# Fitting a nanobody to a charged, partly greasy surface

How does a binder cover nonpolar side chains when charged ones stand right beside them? Burying hydrocarbon is favorable, but a charge stripped of water needs a new partner. That is the problem posed by this site on an unannotated protein, possibly a single domain, from Cryobacterium mannosilyticum. All structures and outcomes here come from computation, and none has been measured.

Target sequence: MRLLQRNKTHLLRGDRGGIALPNDGSLLGNLFESLVALTVRTAAQATGAHVAHLRTRNGDHEVDFIVEGDNGIVAFEVKLSGSIDDDDVKHLVWLRERLGGDLVDAVVITTGPTAYRRKDGIAVVPLALLGA

Starting nanobody: QVQLVESGGGLVQAGGSLRLSCAASGFTSRYKAMGWYRQAPGKEREFVAAIQLNEDIEYYADSVKGRFTISRDNAKNTVYLQMNSLKPEDTAVYYCAVSTTARILTRRRAKYWGQGTQVTVSS

Computed backbone of the complex, before any changes:
Amino acid sequence: MRLLQRNKTHLLRGDRGGIALPNDGSLLGNLFESLVALTVRTAAQATGAHVAHLRTRNGDHEVDFIVEGDNGIVAFEVKLSGSIDDDDVKHLVWLRERLGGDLVDAVVITTGPTAYRRKDGIAVVPLALLGA
Amino acid sequence: QVQLVESGGGLVQAGGSLRLSCAASGFTSRYKAMGWYRQAPGKEREFVAAIQLNEDIEYYADSVKGRFTISRDNAKNTVYLQMNSLKPEDTAVYYCAVSTTARILTRRRAKYWGQGTQVTVSS
Repeated sequence: MRLLQRNKTHLLRGDRGGIALPNDGSLLGNLFESLVALTVRTAAQATGAHVAHLRTRNGDHEVDFIVEGDNGIVAFEVKLSGSIDDDDVKHLVWLRERLGGDLVDAVVITTGPTAYRRKDGIAVVPLALLGA
Repeated sequence: QVQLVESGGGLVQAGGSLRLSCAASGFTSRYKAMGWYRQAPGKEREFVAAIQLNEDIEYYADSVKGRFTISRDNAKNTVYLQMNSLKPEDTAVYYCAVSTTARILTRRRAKYWGQGTQVTVSS
């Protein structure tokens, strides 16, 4: 898995005459979300699945990527972090309650080192493991 | 069976706005979602936005996220698409569709279709 290879060592760190580091976390977060979006779209395209963004009218809930394939829906949230707490998965838990059997899985995509399944059943998957 | 009638299309300059309507007649509680697709000349029909009728859950394609808003009027069985910040790439025939499942992101899951309304965005 090579999508994030070398990103924390040199491409995002300015060398003295090179690329300046971002001054705030919002720029780094936007770059991470763009990499995830590219990865999710590429995988969806390869399997004939479709990708959408989900929100509620009142704005209480939002899910970054909804991927609908032949067997159902997989929901993805994105977190620029190596660790995940209950607040990070609250929208996925809410969505699972609403979609029932139409939701096949719910996944948080992270910068962490390993994939695992939380006690609540939500998968945590590093971006590097999502691709081919 | 349901009949869907789209309206509100037209010609607009880039950066402008339009509001599409889709009125449904013959609608029953078996229908779970309504949505909008579009088809540009020479291209496949693509998903734009959808709403689940019982939960008010809104789905958006990335190309329209933040610019388009789907909504509905329960009293009139009507779904709306508010289109803001329109771009020439949004030029297409816009179709309303209905599904008996929450899975309306794939066009083959759509059960019934309207006849479409033309949206043209000039540069």

Numbering runs sequentially along each chain, without an antibody scheme. Target residues are always marked as such, and all others belong to the nanobody. At the start, CDR2 and the adjoining framework pair with the target strand containing His53 and Arg55, while CDR3 lies around target Glu68 and Asp70. Each variant is made from, and compared with, the best design so far.

## 1. What follows from Asp56→Glu in CDR2 with Leu105→Asp in CDR3?

The result is a large predicted loss, so neither mutation stays. Asp56 only grazes the target, whereas Leu105 rests against target Ala52 and Glu68. The variant cannot be placed reliably. An aspartate beside target Glu68 could be repelled, though the two mutations cannot be judged separately.

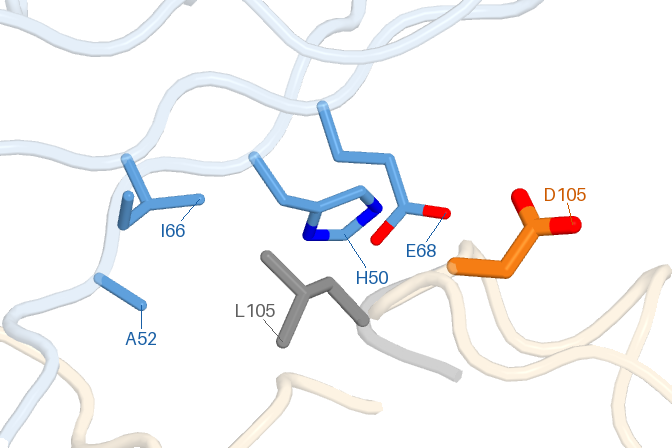
Leu105→Asp near target His50, Ala52, Ile66 and Glu68, with the old side chain gray, the new one orange and target residues blue. Dashes in these pictures mark polar contacts in a single prediction; only those that persist from model to model count as bonds in the text.

## 2. How do Ile57→Val in CDR2 and Ala102→Leu and Leu105→Arg in CDR3 fare together?

Predicted affinity decreases sharply, and all three are dropped. In the starting design, Ile57 covers target Leu54 and Trp94, Ala102 brushes target Asp102, and Leu105 lies on target Ala52. No dependable pose emerges. Trimming one nonpolar contact or putting a charge into another might be responsible.

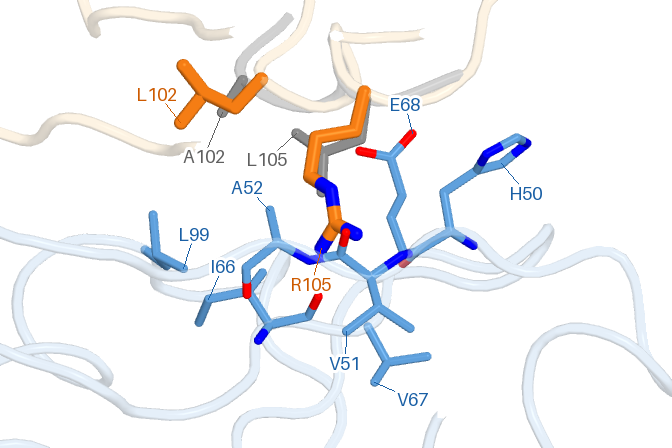
Leu105→Arg and Ala102→Leu, laid onto the earlier design's pose, near target Ala52, Glu68 and Leu99.

## 3. What about Ile104→Asn alone, in CDR3?

This mutation is expected to hurt badly and is discarded. Ile104 scarcely reaches target Glu68, yet with asparagine the binding pose becomes uncertain. The contacts do not explain this; perhaps a nonpolar side chain here supports the loop's shape.

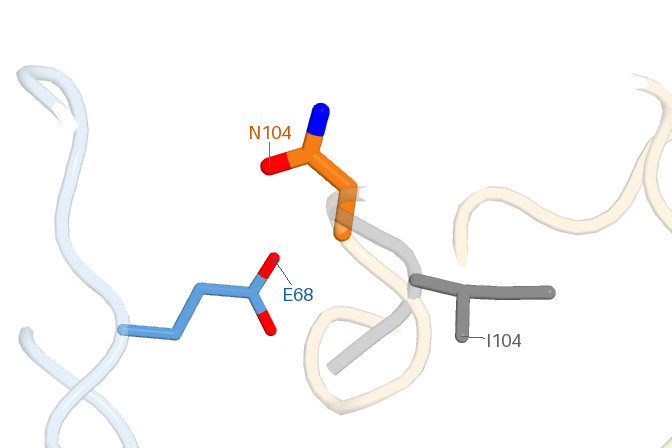
Ile104→Asn beside target Glu68.

## 4. What happens when CDR3 takes Leu105→Val and Arg109→Tyr?

The pair is predicted to strengthen binding, and the variant becomes the best design so far. Val105 keeps leucine's contacts with target Ala52 and Glu68, including the backbone hydrogen bond, and adds target His50. Tyr109 gives up arginine's hydrogen bond to the backbone of target Asp70 and only skims the surface.

Meanwhile, Arg103 bonds to that backbone, and Asp56 forms a salt bridge with target Arg57. The loop may be settling better, but neither mutation can claim sole credit.

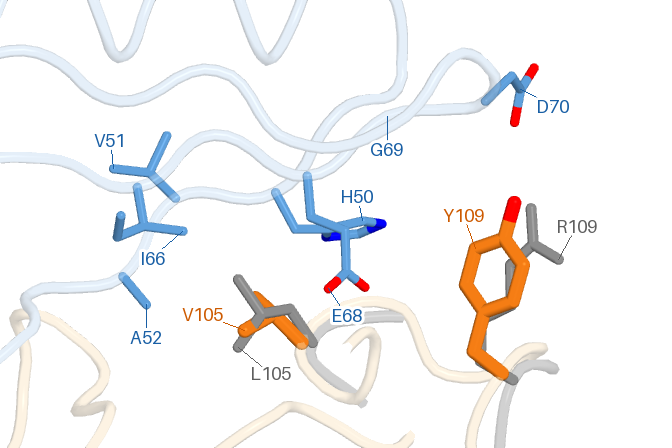
Leu105→Val and Arg109→Tyr near target His50, Ala52, Glu68 and Asp70.

## 5. Does Thr106→Met in CDR3 make a difference?

Predicted affinity is about the same, so threonine stays. Both residues touch target His50 and Glu68 and bond to the latter through their backbone. Methionine reaches target Gly69 but lacks threonine's additional hydrogen bonds, and the Asp56 salt bridge disappears. Extra packing plausibly offsets lost polar contacts.

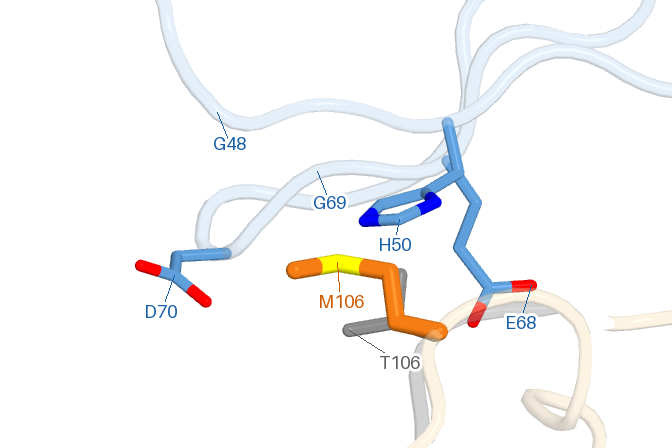
Thr106→Met among target His50, Glu68 and Gly69.

## 6. How does CDR3 respond to Ile104→Trp with Thr106→Phe?

A large predicted loss rules this variant out. Ile104, Val105 and Thr106 had been holding target Glu68 through backbone hydrogen bonds, and all of these vanish. Phe106 still touches target His50 and Glu68, but Val105 loses its packing against them. The bulky rings together may pry the loop away.

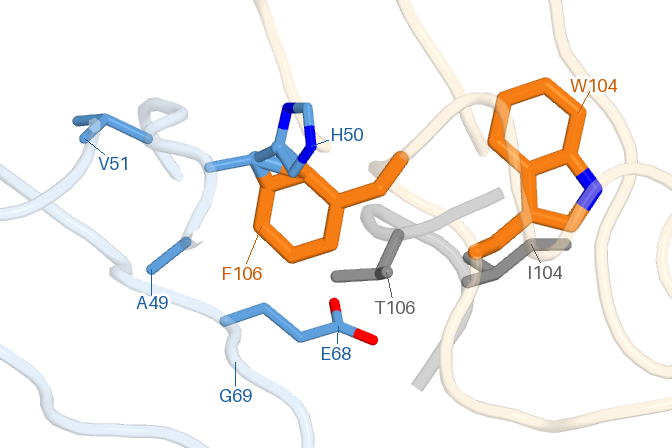
Ile104→Trp and Thr106→Phe near target His50 and Glu68.

## 7. What does Ala102→Leu in CDR3 do by itself?

Predicted affinity increases, and the mutation is carried forward. Alanine touches only target Asp102, while leucine also reaches target Leu99 on a helix, probably burying more nonpolar surface. Elsewhere, Glu58 gains a salt bridge and a hydrogen bond with target Arg57. Leucine was also in variant 2, which shows how a combination can conceal a useful mutation.

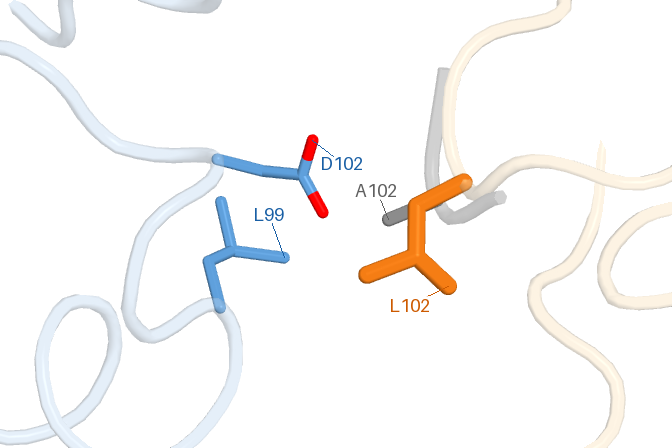
Ala102→Leu near target Leu99 and Asp102.

## 8. And Leu102→Tyr at the same position?

Tyrosine is predicted to weaken binding, so leucine remains. The contact with target Leu99 is lost, target Asp102 is only brushed, and Glu58 loses its new bonds. With leucine ahead of both alanine and tyrosine, this spot seems to reward aliphatic fit more than size.

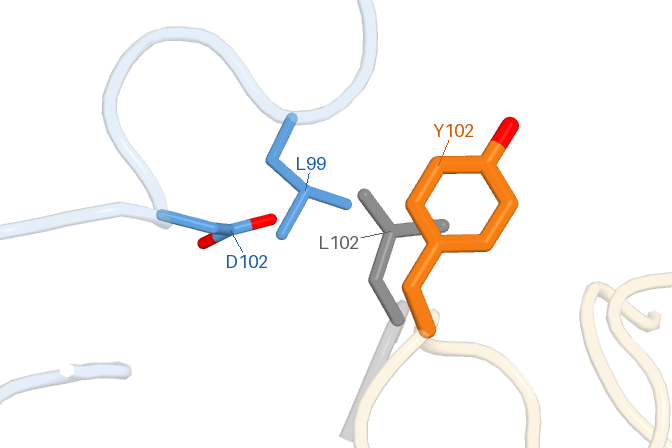
Leu102→Tyr near target Leu99 and Asp102.

## 9. What comes of Tyr31→Phe and Ala33→Met in CDR1, with Thr106→Met in CDR3?

Together they give a predicted gain, and all three join the best design so far. Neither CDR1 position contacts the target steadily, before or after. Met106 again trades hydrogen bonding for contact with target Gly69. Arg103 gains a salt bridge with target Glu68 and touches target Gly72, while Glu58 loses its bonds to target Arg57.

Since Met106 alone was neutral earlier, CDR1 may help indirectly, although no variant isolates its contribution.

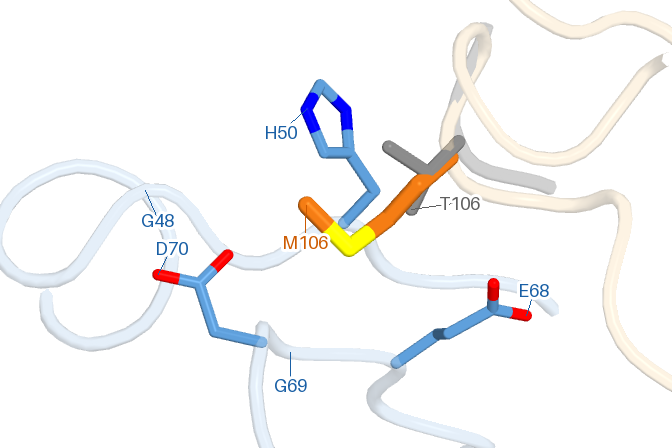
Thr106→Met among target His50, Glu68 and Gly69.

## 10. What if Val105→Leu restores the original CDR3 residue?

Predicted binding hardly changes, and valine is retained. Leucine touches target Ile66 in place of target His50, keeping its contacts with target Ala52 and Glu68, while Met106 loses its backbone hydrogen bond. Either aliphatic residue appears to fit, which cautions against crediting valine for variant 4.

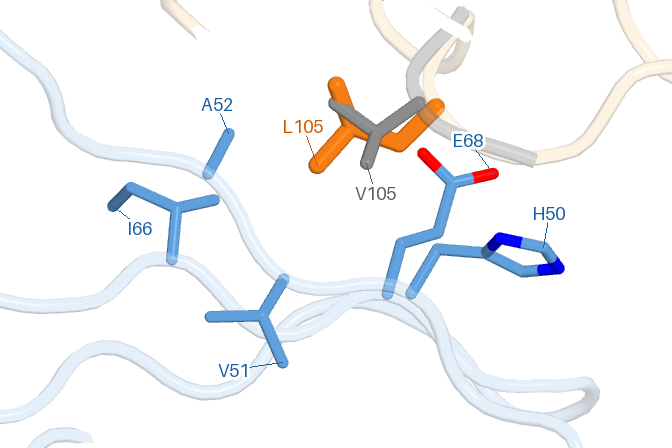
Val105→Leu among target His50, Ala52, Ile66 and Glu68.

## 11. How does Gln52→Arg in CDR2 affect binding?

The prediction is essentially level, so glutamine stays. Where it grazes target Leu99, arginine lies against target Arg98 and hydrogen bonds to its backbone. However, Arg103 switches its salt bridge from target Glu68 to target Asp102. That rearrangement, or the closeness of like charges, may cancel the benefit.

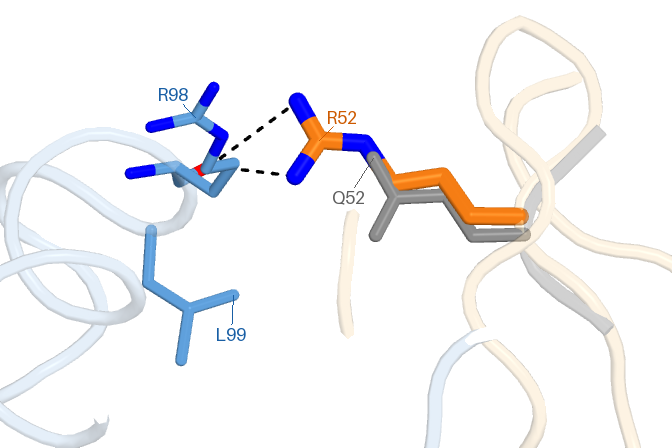
Gln52→Arg near target Arg98 and Leu99.

## 12. Where does Ile104→Phe in CDR3 lead?

No appreciable change is predicted, and isoleucine is kept. Both residues bond to target Glu68 through the backbone, which needs no particular side chain. Arg103 also reaches target Ile73, and Met106 target Asp70, without evident benefit. Compared with asparagine, phenylalanine may be tolerated because it stays nonpolar.

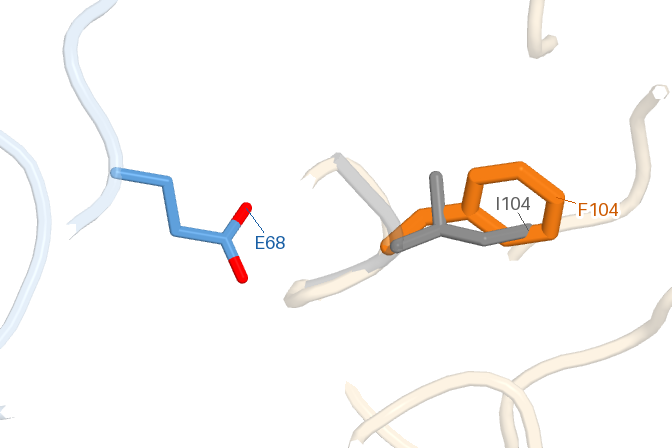
Ile104→Phe beside target Glu68.

## 13. What does Ile57→Val in CDR2 do on its own?

Predicted affinity falls steeply, so isoleucine stays. Valine still touches target Leu54 and Trp94, so the contact partners alone do not explain the drop. Being a carbon shorter, it probably fills this hydrophobic patch less completely. The same mutation could account for much of the loss in variant 2.

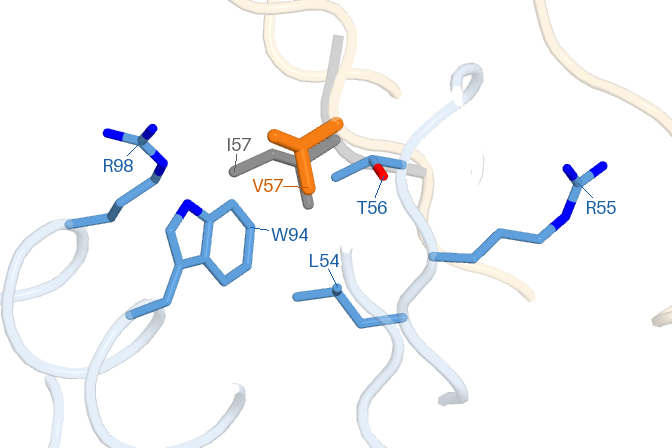
Ile57→Val against target Leu54 and Trp94.

## 14. What is the effect of Arg103→Asn, Met106→Tyr and Arg108→His in CDR3?

The combination is expected to hurt greatly and is set aside. Arg103 and Arg108 form salt bridges with target Glu68 and Asp70, respectively, and Met106 lies along target His50, Glu68 and Gly69. The variant has no trustworthy pose. Losing positive charge opposite an acidic patch is a likely cause, though tyrosine may contribute.

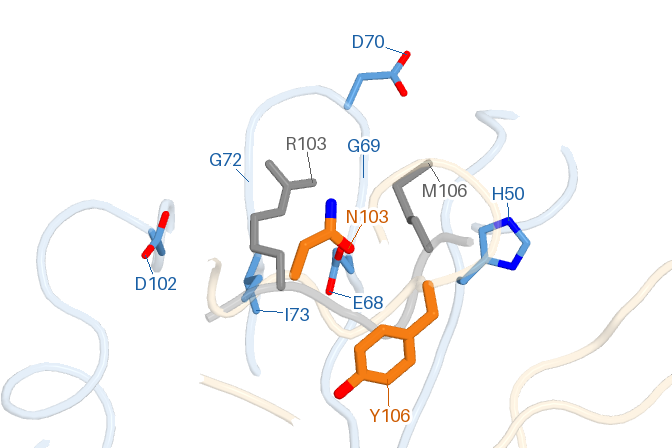
Arg103→Asn and Met106→Tyr, laid onto the earlier design's pose, near target His50, Glu68 and Asp70.

## 15. How does Ile104→Phe behave alongside Lys111→Leu, also in CDR3?

Predicted affinity holds steady, and neither is adopted. Phe104 again preserves the backbone bond to target Glu68. Position 111 makes no lasting target contact as lysine or leucine, suggesting that its charge matters little here.

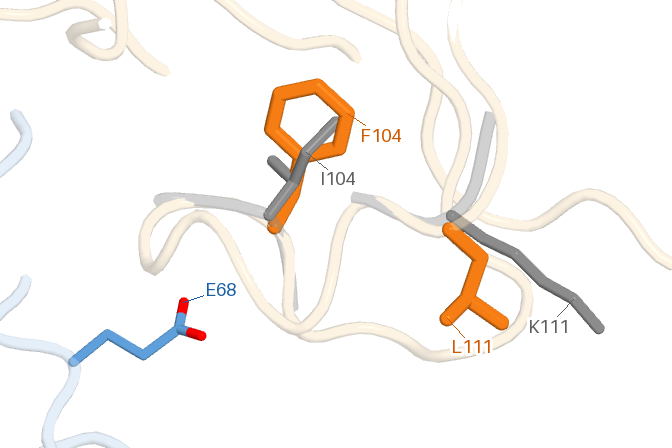
Ile104→Phe and Lys111→Leu, with target Glu68.

## 16. What do Ile51→Gln and Glu58→Gln in CDR2 bring with Met106→Tyr in CDR3?

They bring a predicted loss and are not kept. Gln58 preserves the backbone pairing with target Arg55 but loses glutamate's salt bridge, turning toward target Thr56 and Arg57. Gln51 grazes target Arg57, where isoleucine had no steady contact. Tyr106 keeps methionine's contacts and adds target Asp70. The missing salt bridge is a plausible cause, but it is not isolated.

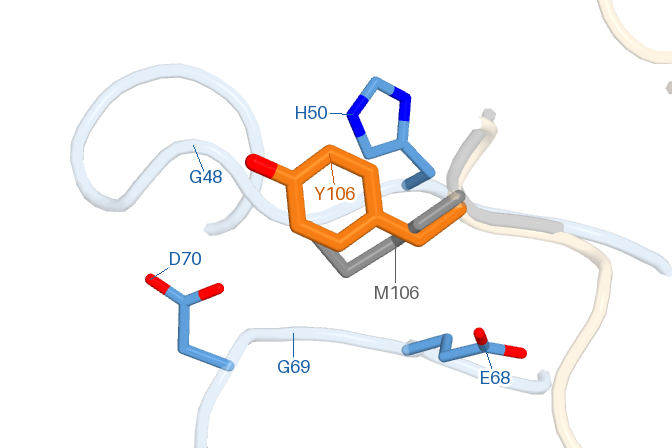
Met106→Tyr near target His50, Glu68, Gly69 and Asp70.

## What does this target ask of a binder?

The best design overall is variant 9, carrying Tyr31→Phe, Ala33→Met, Ala102→Leu, Leu105→Val, Thr106→Met and Arg109→Tyr. It is predicted to bind far better than the starting nanobody, with a confidently modelled interface.

Final nanobody: QVQLVESGGGLVQAGGSLRLSCAASGFTSRFKMMGWYRQAPGKEREFVAAIQLNEDIEYYADSVKGRFTISRDNAKNTVYLQMNSLKPEDTAVYYCAVSTTLRIVMRRYAKYWGQGTQVTVSS

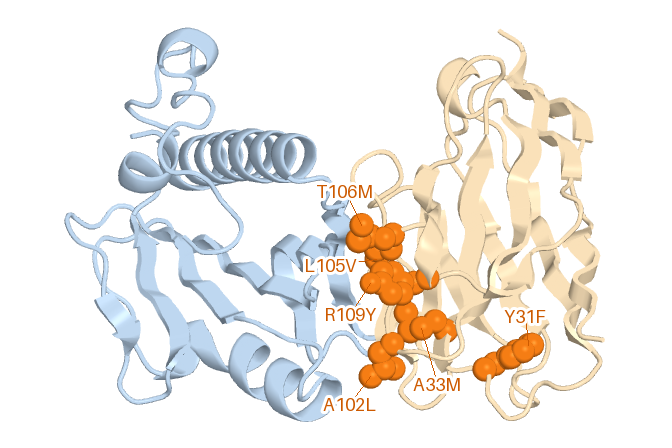
The final complex, with the target pale blue, the nanobody pale orange and side chains that differ from the start as orange spheres.

The predictions favor backbone pairing of Glu58 and Tyr60 with target Arg55 and His53, and backbone bonds from positions 104 to 106 to target Glu68. Around these, they favor fitted nonpolar side chains: isoleucine at 57 on target Leu54 and Trp94, leucine at 102 on target Leu99, and valine or leucine at 105 on target Ala52. Position 104 accepts isoleucine or phenylalanine, and 106 methionine or threonine.

The favored design also matches charges, with Asp56, Glu58 and Asp62 facing target Arg57, Arg55 and Arg41, and Arg103 and Arg108 facing target Glu68 and Asp70.

The clearest predicted liabilities are valine at 57, asparagine at 104 and tyrosine at 102. Charges at 105, aromatic rings at 106, tryptophan at 104 and removal of the charges at 58, 103 or 108 also warrant caution, though these lose only in combinations and are never tested alone.